# Fitting an antibody to the helices and loops of YbaZ

The DNA base-flipping protein YbaZ from Ventosimonas gracilis poses a problem of mixed chemistry. Its helices and loops set leucines, alanines and prolines beside glutamines and charged side chains. An antibody Fv must cover the nonpolar patches while accommodating their polar neighbours. All structures and outcomes here are computed, from assessments of predicted interfaces, and none is measured.

Target sequence: MLRDKPLSESQLNERHLRLYAALAQIPPGCVMSYGELAQQAGLGRAARWVGRVLAQLPDDSRLPWHRILRADGRLGLPADSPSARKQCERLRSEGVLVENGRVKGFKQDAP

Starting antibody: VH: QVQLQQSRAELARPGASVKMSCKASGYTFTHYFMQWVKQRPGQALEWIGYIFPEEGYTKNNQKFKDKATLTADKSSSTAYMQLSSLTSDDSAVYYCARSEDNRTYWGQGTTLTVSS VL: DIVLTQSPAILSVTPGDSVSLSCRASQSYRKFLHWYQQRSHESPRLLITYADKRASGIPSRFSGNGSGTDFTLNINSVETEDFGMYFCQQLVNAKYTFGGGTKLEIK

The two are predicted to dock like this:
Amino acid sequence: MLRDKPLSESQLNERHLRLYAALAQIPPGCVMSYGELAQQAGLGRAARWVGRVLAQLPDDSRLPWHRILRADGRLGLPADSPSARKQCERLRSEGVLVENGRVKGFKQDAP
Amino acid sequence: QVQLQQSRAELARPGASVKMSCKASGYTFTHYFMQWVKQRPGQALEWIGYIFPEEGYTKNNQKFKDKATLTADKSSSTAYMQLSSLTSDDSAVYYCARSEDNRTYWGQGTTLTVSS
Amino acid sequence: DIVLTQSPAILSVTPGDSVSLSCRASQSYRKFLHWYQQRSHESPRLLITYADKRASGIPSRFSGNGSGTDFTLNINSVETEDFGMYFCQQLVNAKYTFGGGTKLEIK
């Protein structure tokens, strides 16, 4: 899983490992926001940092980066990018409804 | 096919230390976090901590910070937990577990009895 | 820290009864709550993930609902193999937290 991460082994730190541990636990067909993932990982209000770290993962990473969305349910990757298309394909294969760059029915209750 | 085989039951005296093992097979050991959980007879499960074997990174529940030491041997695909300064409160079944997606693979448990 | 409070502690029933087990979280965290079954002398077994999704191989008589702080595990028409302990679990702030459990026993 983590052997495919974009950072070198020497650049990995505890914050990354906390994030990866929380990310790895998200089941197929489930999604959460960047902010929710940060909270689950014990990183506080770190949504932007989470977004940057996930953007550095390779598209074929075994970590379920594709299950992370913006708080409004939109995909966080640039529109028309190969990575955004891959995210959409993976979500749909898990039964998640994605239309116009947004996951249908996504609602972030809390934090 | 994923299997977690834990070491045999332990009997120890107060003040001693024990080291128990969890041998993994059926998956790439170094790629997944390994969890450790305590359960005293008739009581709830308690999370002890986890280890990421590739890096040796550990995170412990604060309650177990000075009690449990988690290690891993990549060459044998085996995770270890050492419990120190044993008391009767440490008498419990200890599980290793690996979670991926909506599945959790549990070891069979190792029973520790601490008696004077 | 997050506390998961389960009730009742003990639930005595006859096979064929339908029951509901409660788990209350001290903080709201959407549907990220899981349910486990543990029969005597066995390791825990995952029943429900994400509050309401049955794990692979789990009979349809088990169902879950809830979001935020109040979660329920339902067992419709309890069978003899269902007696044992039931735990809820969350991961929040990098910590796995388990509820205190509900023992389902034969009346």

Residues are numbered sequentially along each chain, without a standard antibody scheme.

## Trial 1

The starting design receives heavy-chain S99I and D101G, both in CDR-H3. S99 grazes target Q25, while D101 rests on target P28 and forms a salt bridge with R67.

Predicted binding is improved, and this variant becomes the current lead. I99 still only grazes Q25, but G101 makes a backbone-to-backbone hydrogen bond with target A24. Heavy-chain N102 takes over the P28 contact, and the light-chain L91 backbone bonds to target Q40. Glycine may let the loop settle closer, although neither substitution is tested alone.

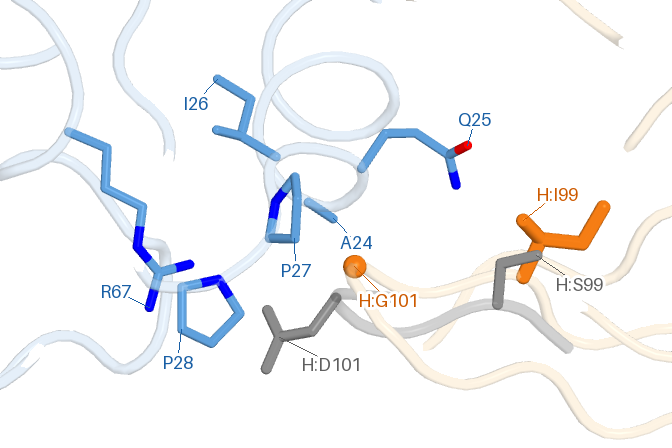
Heavy-chain D101G and S99I near target A24, Q25, P28 and R67, with old side chains gray, new ones orange and target residues blue. The close-ups each come from a single predicted structure, whose polar contacts are dashed; the text follows the consensus of the predictions, so the two can differ.

## Trial 2

Heavy-chain G101T is paired with light-chain R30Y. G101 bonds to target A24, while R30, in CDR-L1, bonds to the target V31 backbone, forms a salt bridge with E36 and touches D109.

The variant is predicted to bind far worse, and no reliable complex emerges. Branched threonine could crowd the loop, and tyrosine cannot supply arginine's charge.

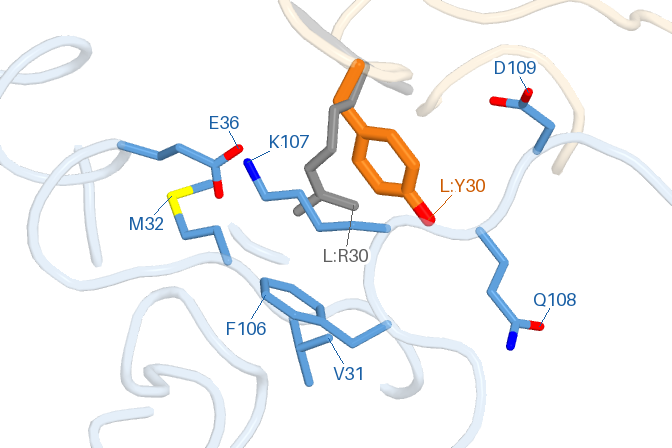
Light-chain R30Y beside target V31, E36 and D109.

## Trial 3

Next come heavy-chain Y57N and light-chain A94Q. Y57, in CDR-H2, hydrogen-bonds to target E14 and lies against E14 and L17. A94, in CDR-L3, touches target R18 and shares a backbone bond with Q40.

Predicted binding is reduced. Q94 keeps those contacts and adds target A41, but N57 retains only L17, and the bond between heavy-chain G101 and target A24 disappears. Small, polar asparagine probably covers this nonpolar patch poorly.

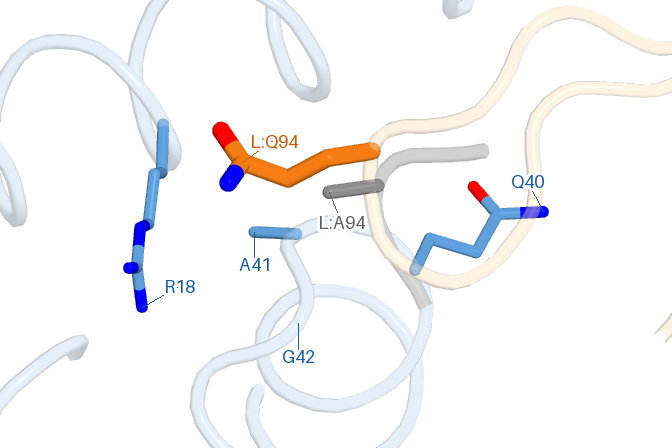
Light-chain A94Q among target R18, Q40, A41 and G42.

## Trial 4

Heavy-chain E54G accompanies light-chain Y29V. E54 has no persistent target contact, whereas Y29 leans on target Q39.

Predicted binding is greatly reduced. Neither new residue holds a contact. Light-chain R30 loses its bond to target V31, and light-chain F32 leaves target E36. CDR-L1 appears to loosen, though glycine could also unsettle CDR-H2.

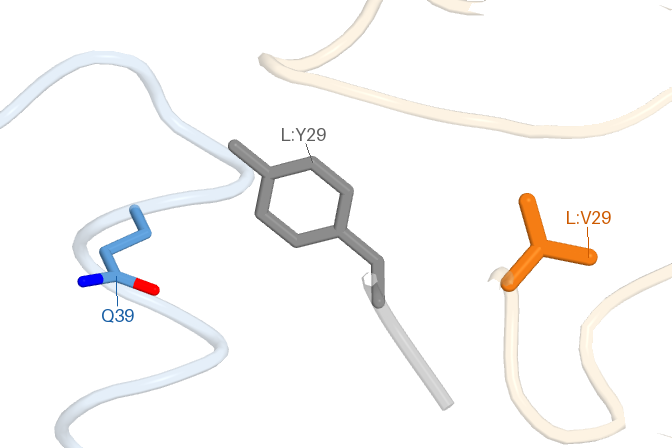
Light-chain Y29V beside target Q39.

## Trial 5

This trial combines heavy-chain G101A with light-chain Y96F. G101 bonds to target A24, and Y96 brushes target A21 and Q25.

The pair is predicted to bind worse. F96 rests on Q25, and A101 meets target Q25, I26 and P27 but lacks the A24 bond. Light-chain T49 also parts from P27. Even a methyl group may hold the CDR-H3 backbone away.

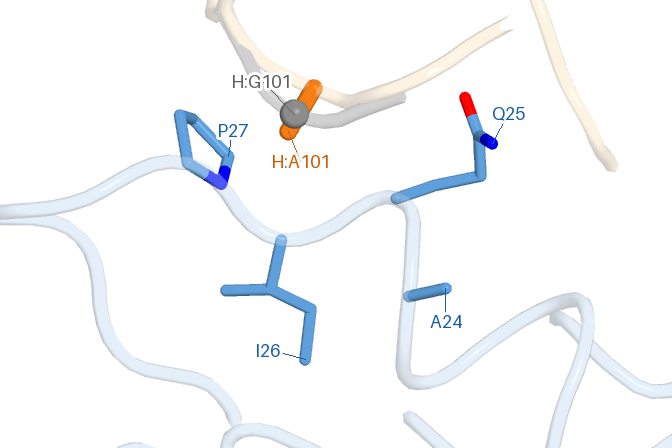
Heavy-chain G101A against target A24, Q25, I26 and P27.

## Trial 6

Heavy-chain F52Y and Y57L both alter CDR-H2. F52 sits against target L17, and Y57 covers L17 and E14, hydrogen-bonding to the latter.

Predicted binding is improved, making this the current lead. Y52 lies against target Y20, while L57 covers target N13 and L17. Heavy-chain H31 reaches target D60, and light-chain Y96 and the N93 backbone bond to target Q25 and R18, respectively. CDR-L1 gives up interactions with target Q39, V31 and E36. Aromatic and leucine packing plausibly outweigh these losses, but the gain belongs to the pair.

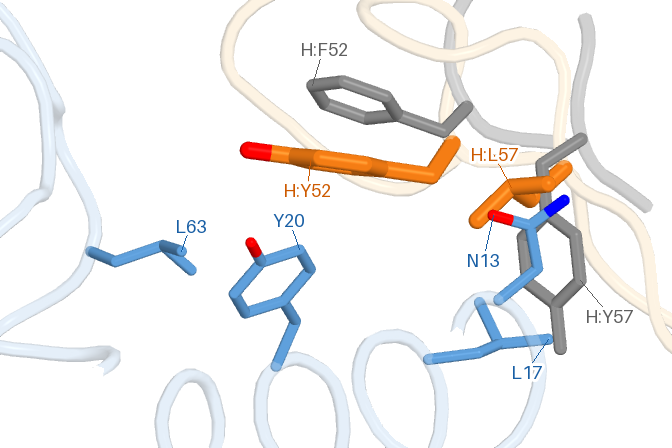
Heavy-chain Y57L and F52Y near target N13, L17 and Y20, with the old binder laid onto the new pose.

## Trial 7

The substitutions are heavy-chain N102V and light-chain H34D. N102 contacts target P28, and H34 hydrogen-bonds to target Q25.

Predicted binding is sharply reduced. Both contacts vanish and the antibody shifts, with heavy-chain H31 and Y52 leaving target D60 and Y20. Aspartate may be too short to reach Q25 and costly to bury, while valine may reshape CDR-H3.

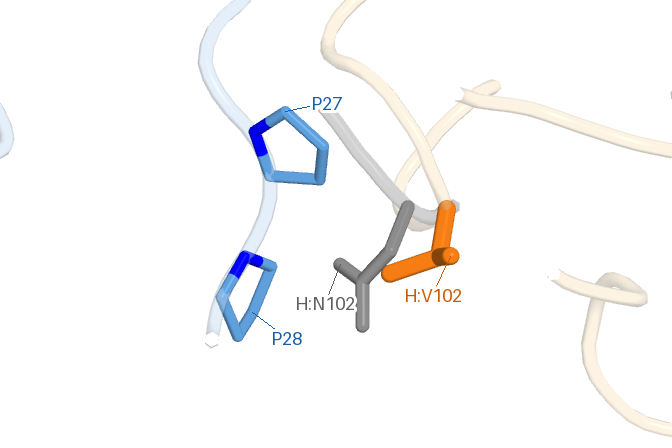
Heavy-chain N102V near target P27 and P28.

## Trial 8

Heavy-chain G101F joins light-chain L91E. G101 skims target A24 through P27, while L91 presses on target Q25 and bonds through its backbone to Q40.

This design is predicted to bind much worse, with no dependable placement on the target. A bulky ring in close quarters or a charge buried in place of leucine could each be responsible.

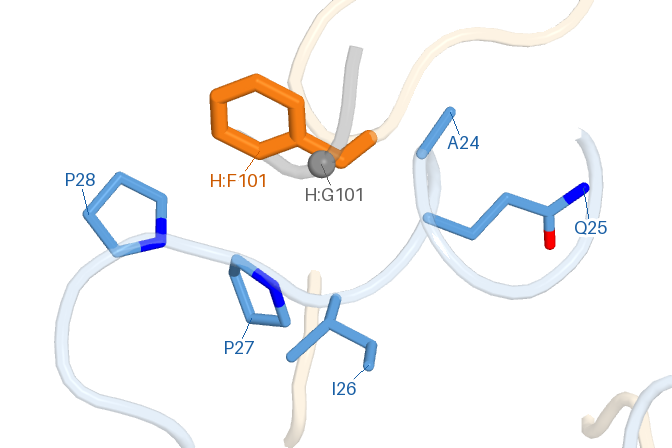
Heavy-chain G101F beside the target stretch from A24 to P28.

## Trial 9

Heavy-chain Y32S and Y52W are introduced together. Y32, in CDR-H1, packs against and hydrogen-bonds to target R62, while Y52 contacts target Y20.

Predicted binding is reduced. W52 spans target L17 and Y20, but S32 holds no contact, and heavy-chain H31 leaves target D60 and R62. Heavy-chain Y50 loses L17, and heavy-chain E54 and E55 approach the like-charged target E9. Lost CDR-H1 packing and charge repulsion may outweigh the larger ring's reach.

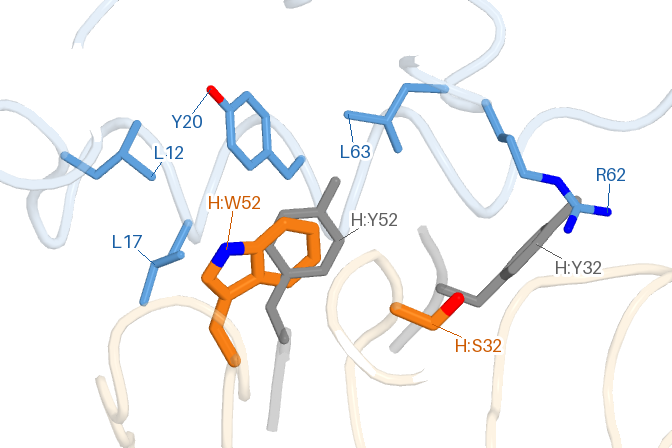
Heavy-chain Y52W and Y32S near target L17, Y20 and R62.

## Trial 10

Heavy-chain Y52L comes with G101H. Y52 rests on target Y20, and G101 lightly touches target A24 through P27.

The variant is predicted to bind far worse and yields no trustworthy pose. Crowding at heavy-chain 101 would fit the earlier trials, though losing the aromatic ring at 52 may contribute.

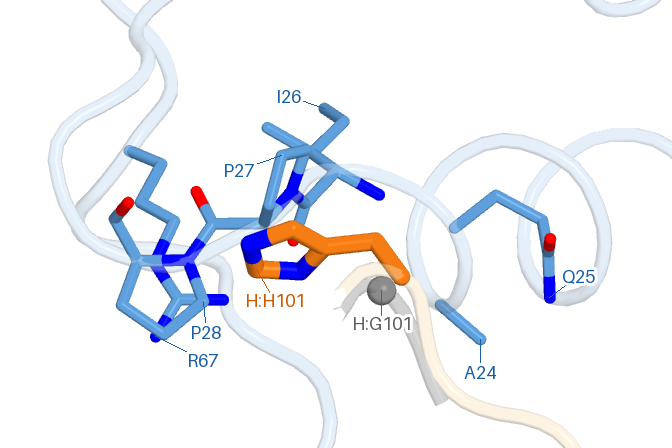
Heavy-chain G101H near target A24 through P28, with the variant laid onto the earlier design's pose.

## Trial 11

Heavy-chain E55L is combined with light-chain R30G. E55 only grazes target Y20, and R30 lies against target D109.

The result is predicted to bind better and becomes the current lead. L55 packs against target L12 and Y20, while G30 has no lasting contact. Light-chain L91 gains target A22, light-chain A94 regains its Q40 backbone bond, and heavy-chain K59 meets target R18 as light-chain N93 releases it. Leucine probably suits this nonpolar patch better than glutamate, although removing the arginine may also help.

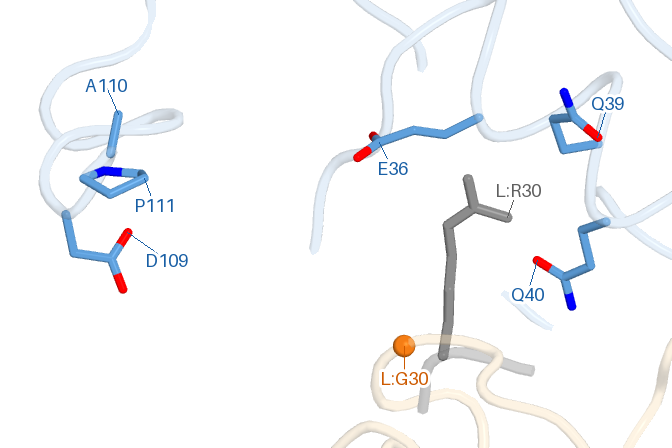
Light-chain R30G near target E36, Q39, Q40 and D109.

## Trial 12

Heavy-chain Y50E and E100M follow. Y50 covers target L17 and A21, while E100 brushes target A24 and Q25.

Predicted binding is greatly reduced. M100 packs against A24, but E50 keeps only L17. Contacts with target L12, R18 and A22 are lost elsewhere. A carboxylate is probably a poor replacement for a ring on this hydrophobic helix face.

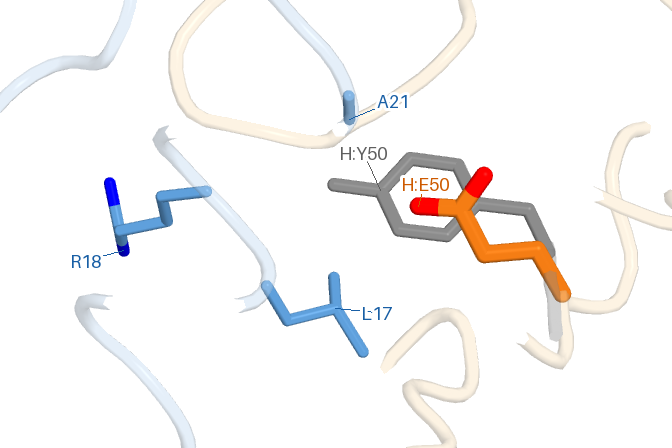
Heavy-chain Y50E facing target L17, R18 and A21.

## Trial 13

Light-chain Y29V is now paired with K53H. Y29 lies against target Q39 and Q40 and bonds to their backbones. K53, in CDR-L2, touches target C30.

Predicted binding is essentially unchanged, so the current lead stays. H53 keeps C30, but V29 disengages, and several neighbouring interactions lapse. The contacts do not explain this tolerance. The loss in trial 4 may therefore reflect heavy-chain E54G or the different background.

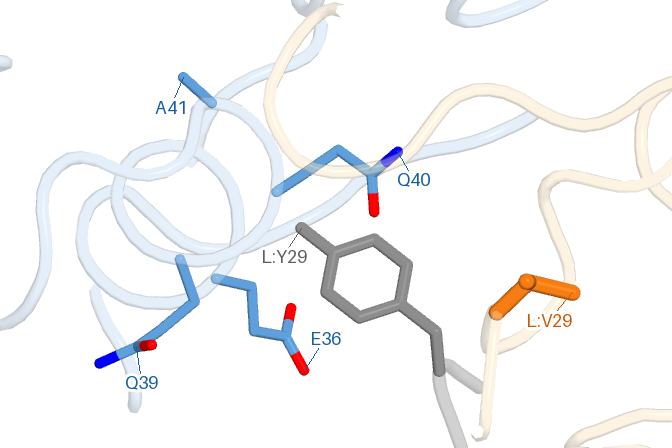
Light-chain Y29V near target E36, Q39, Q40 and A41.

## Trial 14

Heavy-chain E100D accompanies light-chain K53H. E100 skims target A24 and Q25, and K53 contacts target C30.

Predicted binding stays about level, and neither substitution is kept. D100 makes the same glancing contacts, while H53 adds target P27. New hydrogen bonds to target R62 and A24 perhaps offset lost heavy-chain packing on L12, A21 and A24.

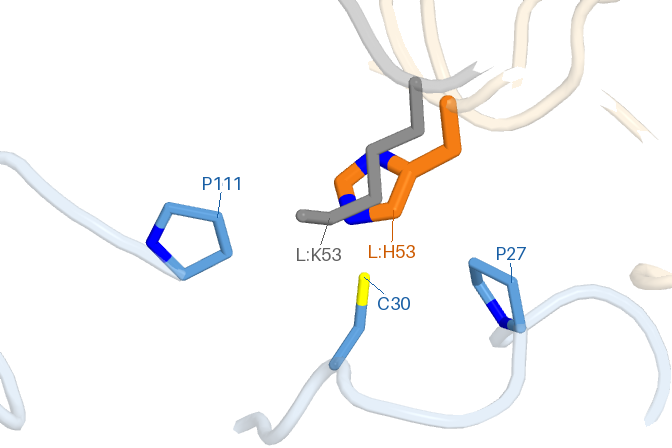
Light-chain K53H near target P27 and C30.

## Trial 15

Light-chain K53H is tested with Y96F. K53 touches target C30, while Y96 packs against and hydrogen-bonds to target Q25.

Predicted binding is again about the same, leaving the current lead in place. H53 keeps C30, and F96 keeps its packing without the bond. The hydroxyl seems dispensable here, which points toward heavy-chain G101A as the liability in trial 5.

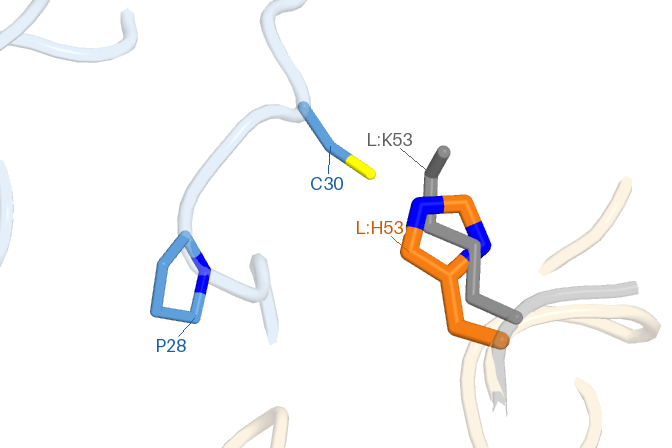
Light-chain K53H beside target P28 and C30.

## What the target asks of a binder

The best design comes from trial 11 and carries heavy-chain F52Y, E55L, Y57L, S99I and D101G with light-chain R30G. Its interface is modelled with confidence, and it is predicted to bind far better than the start.

Final antibody: VH: QVQLQQSRAELARPGASVKMSCKASGYTFTHYFMQWVKQRPGQALEWIGYIYPELGLTKNNQKFKDKATLTADKSSSTAYMQLSSLTSDDSAVYYCARIEGNRTYWGQGTTLTVSS VL: DIVLTQSPAILSVTPGDSVSLSCRASQSYGKFLHWYQQRSHESPRLLITYADKRASGIPSRFSGNGSGTDFTLNINSVETEDFGMYFCQQLVNAKYTFGGGTKLEIK

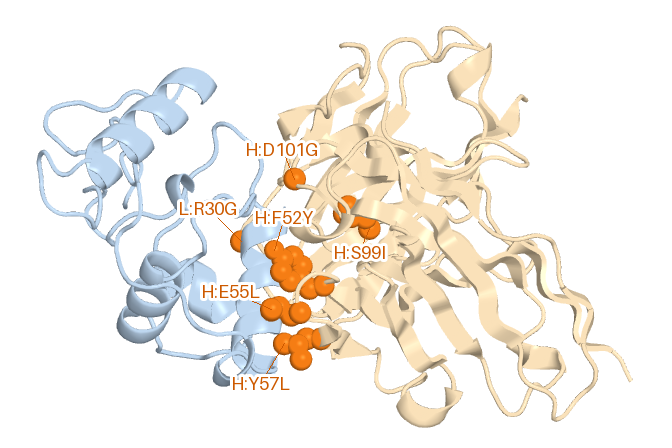
The whole final complex, with the target pale blue, the binder pale orange and side chains that differ from the start as orange spheres.

The predictions favor nonpolar coverage of target L12, L17, Y20 and A21, supplied by aromatic rings at heavy-chain 33, 50 and 52 and leucines at 55 and 57. They favor glycine at heavy-chain 101, close to target A24, with heavy-chain Y32 against target R62 and N102 against P28.

Around target Q25, the favored light-chain arrangement is hydrogen-bonding H34, nonpolar L91 and a ring at 96, while the backbones of N93 and A94 engage target Q40. Light-chain 29 and 53 appear more permissive, and 30 needs no arginine in the final setting.

Because every substitution has a partner, the cautions remain inferences. The predictions argue against adding a side chain at heavy-chain 101, shrinking heavy-chain Y32, or placing acids at heavy-chain 50 or light-chain 34 and 91.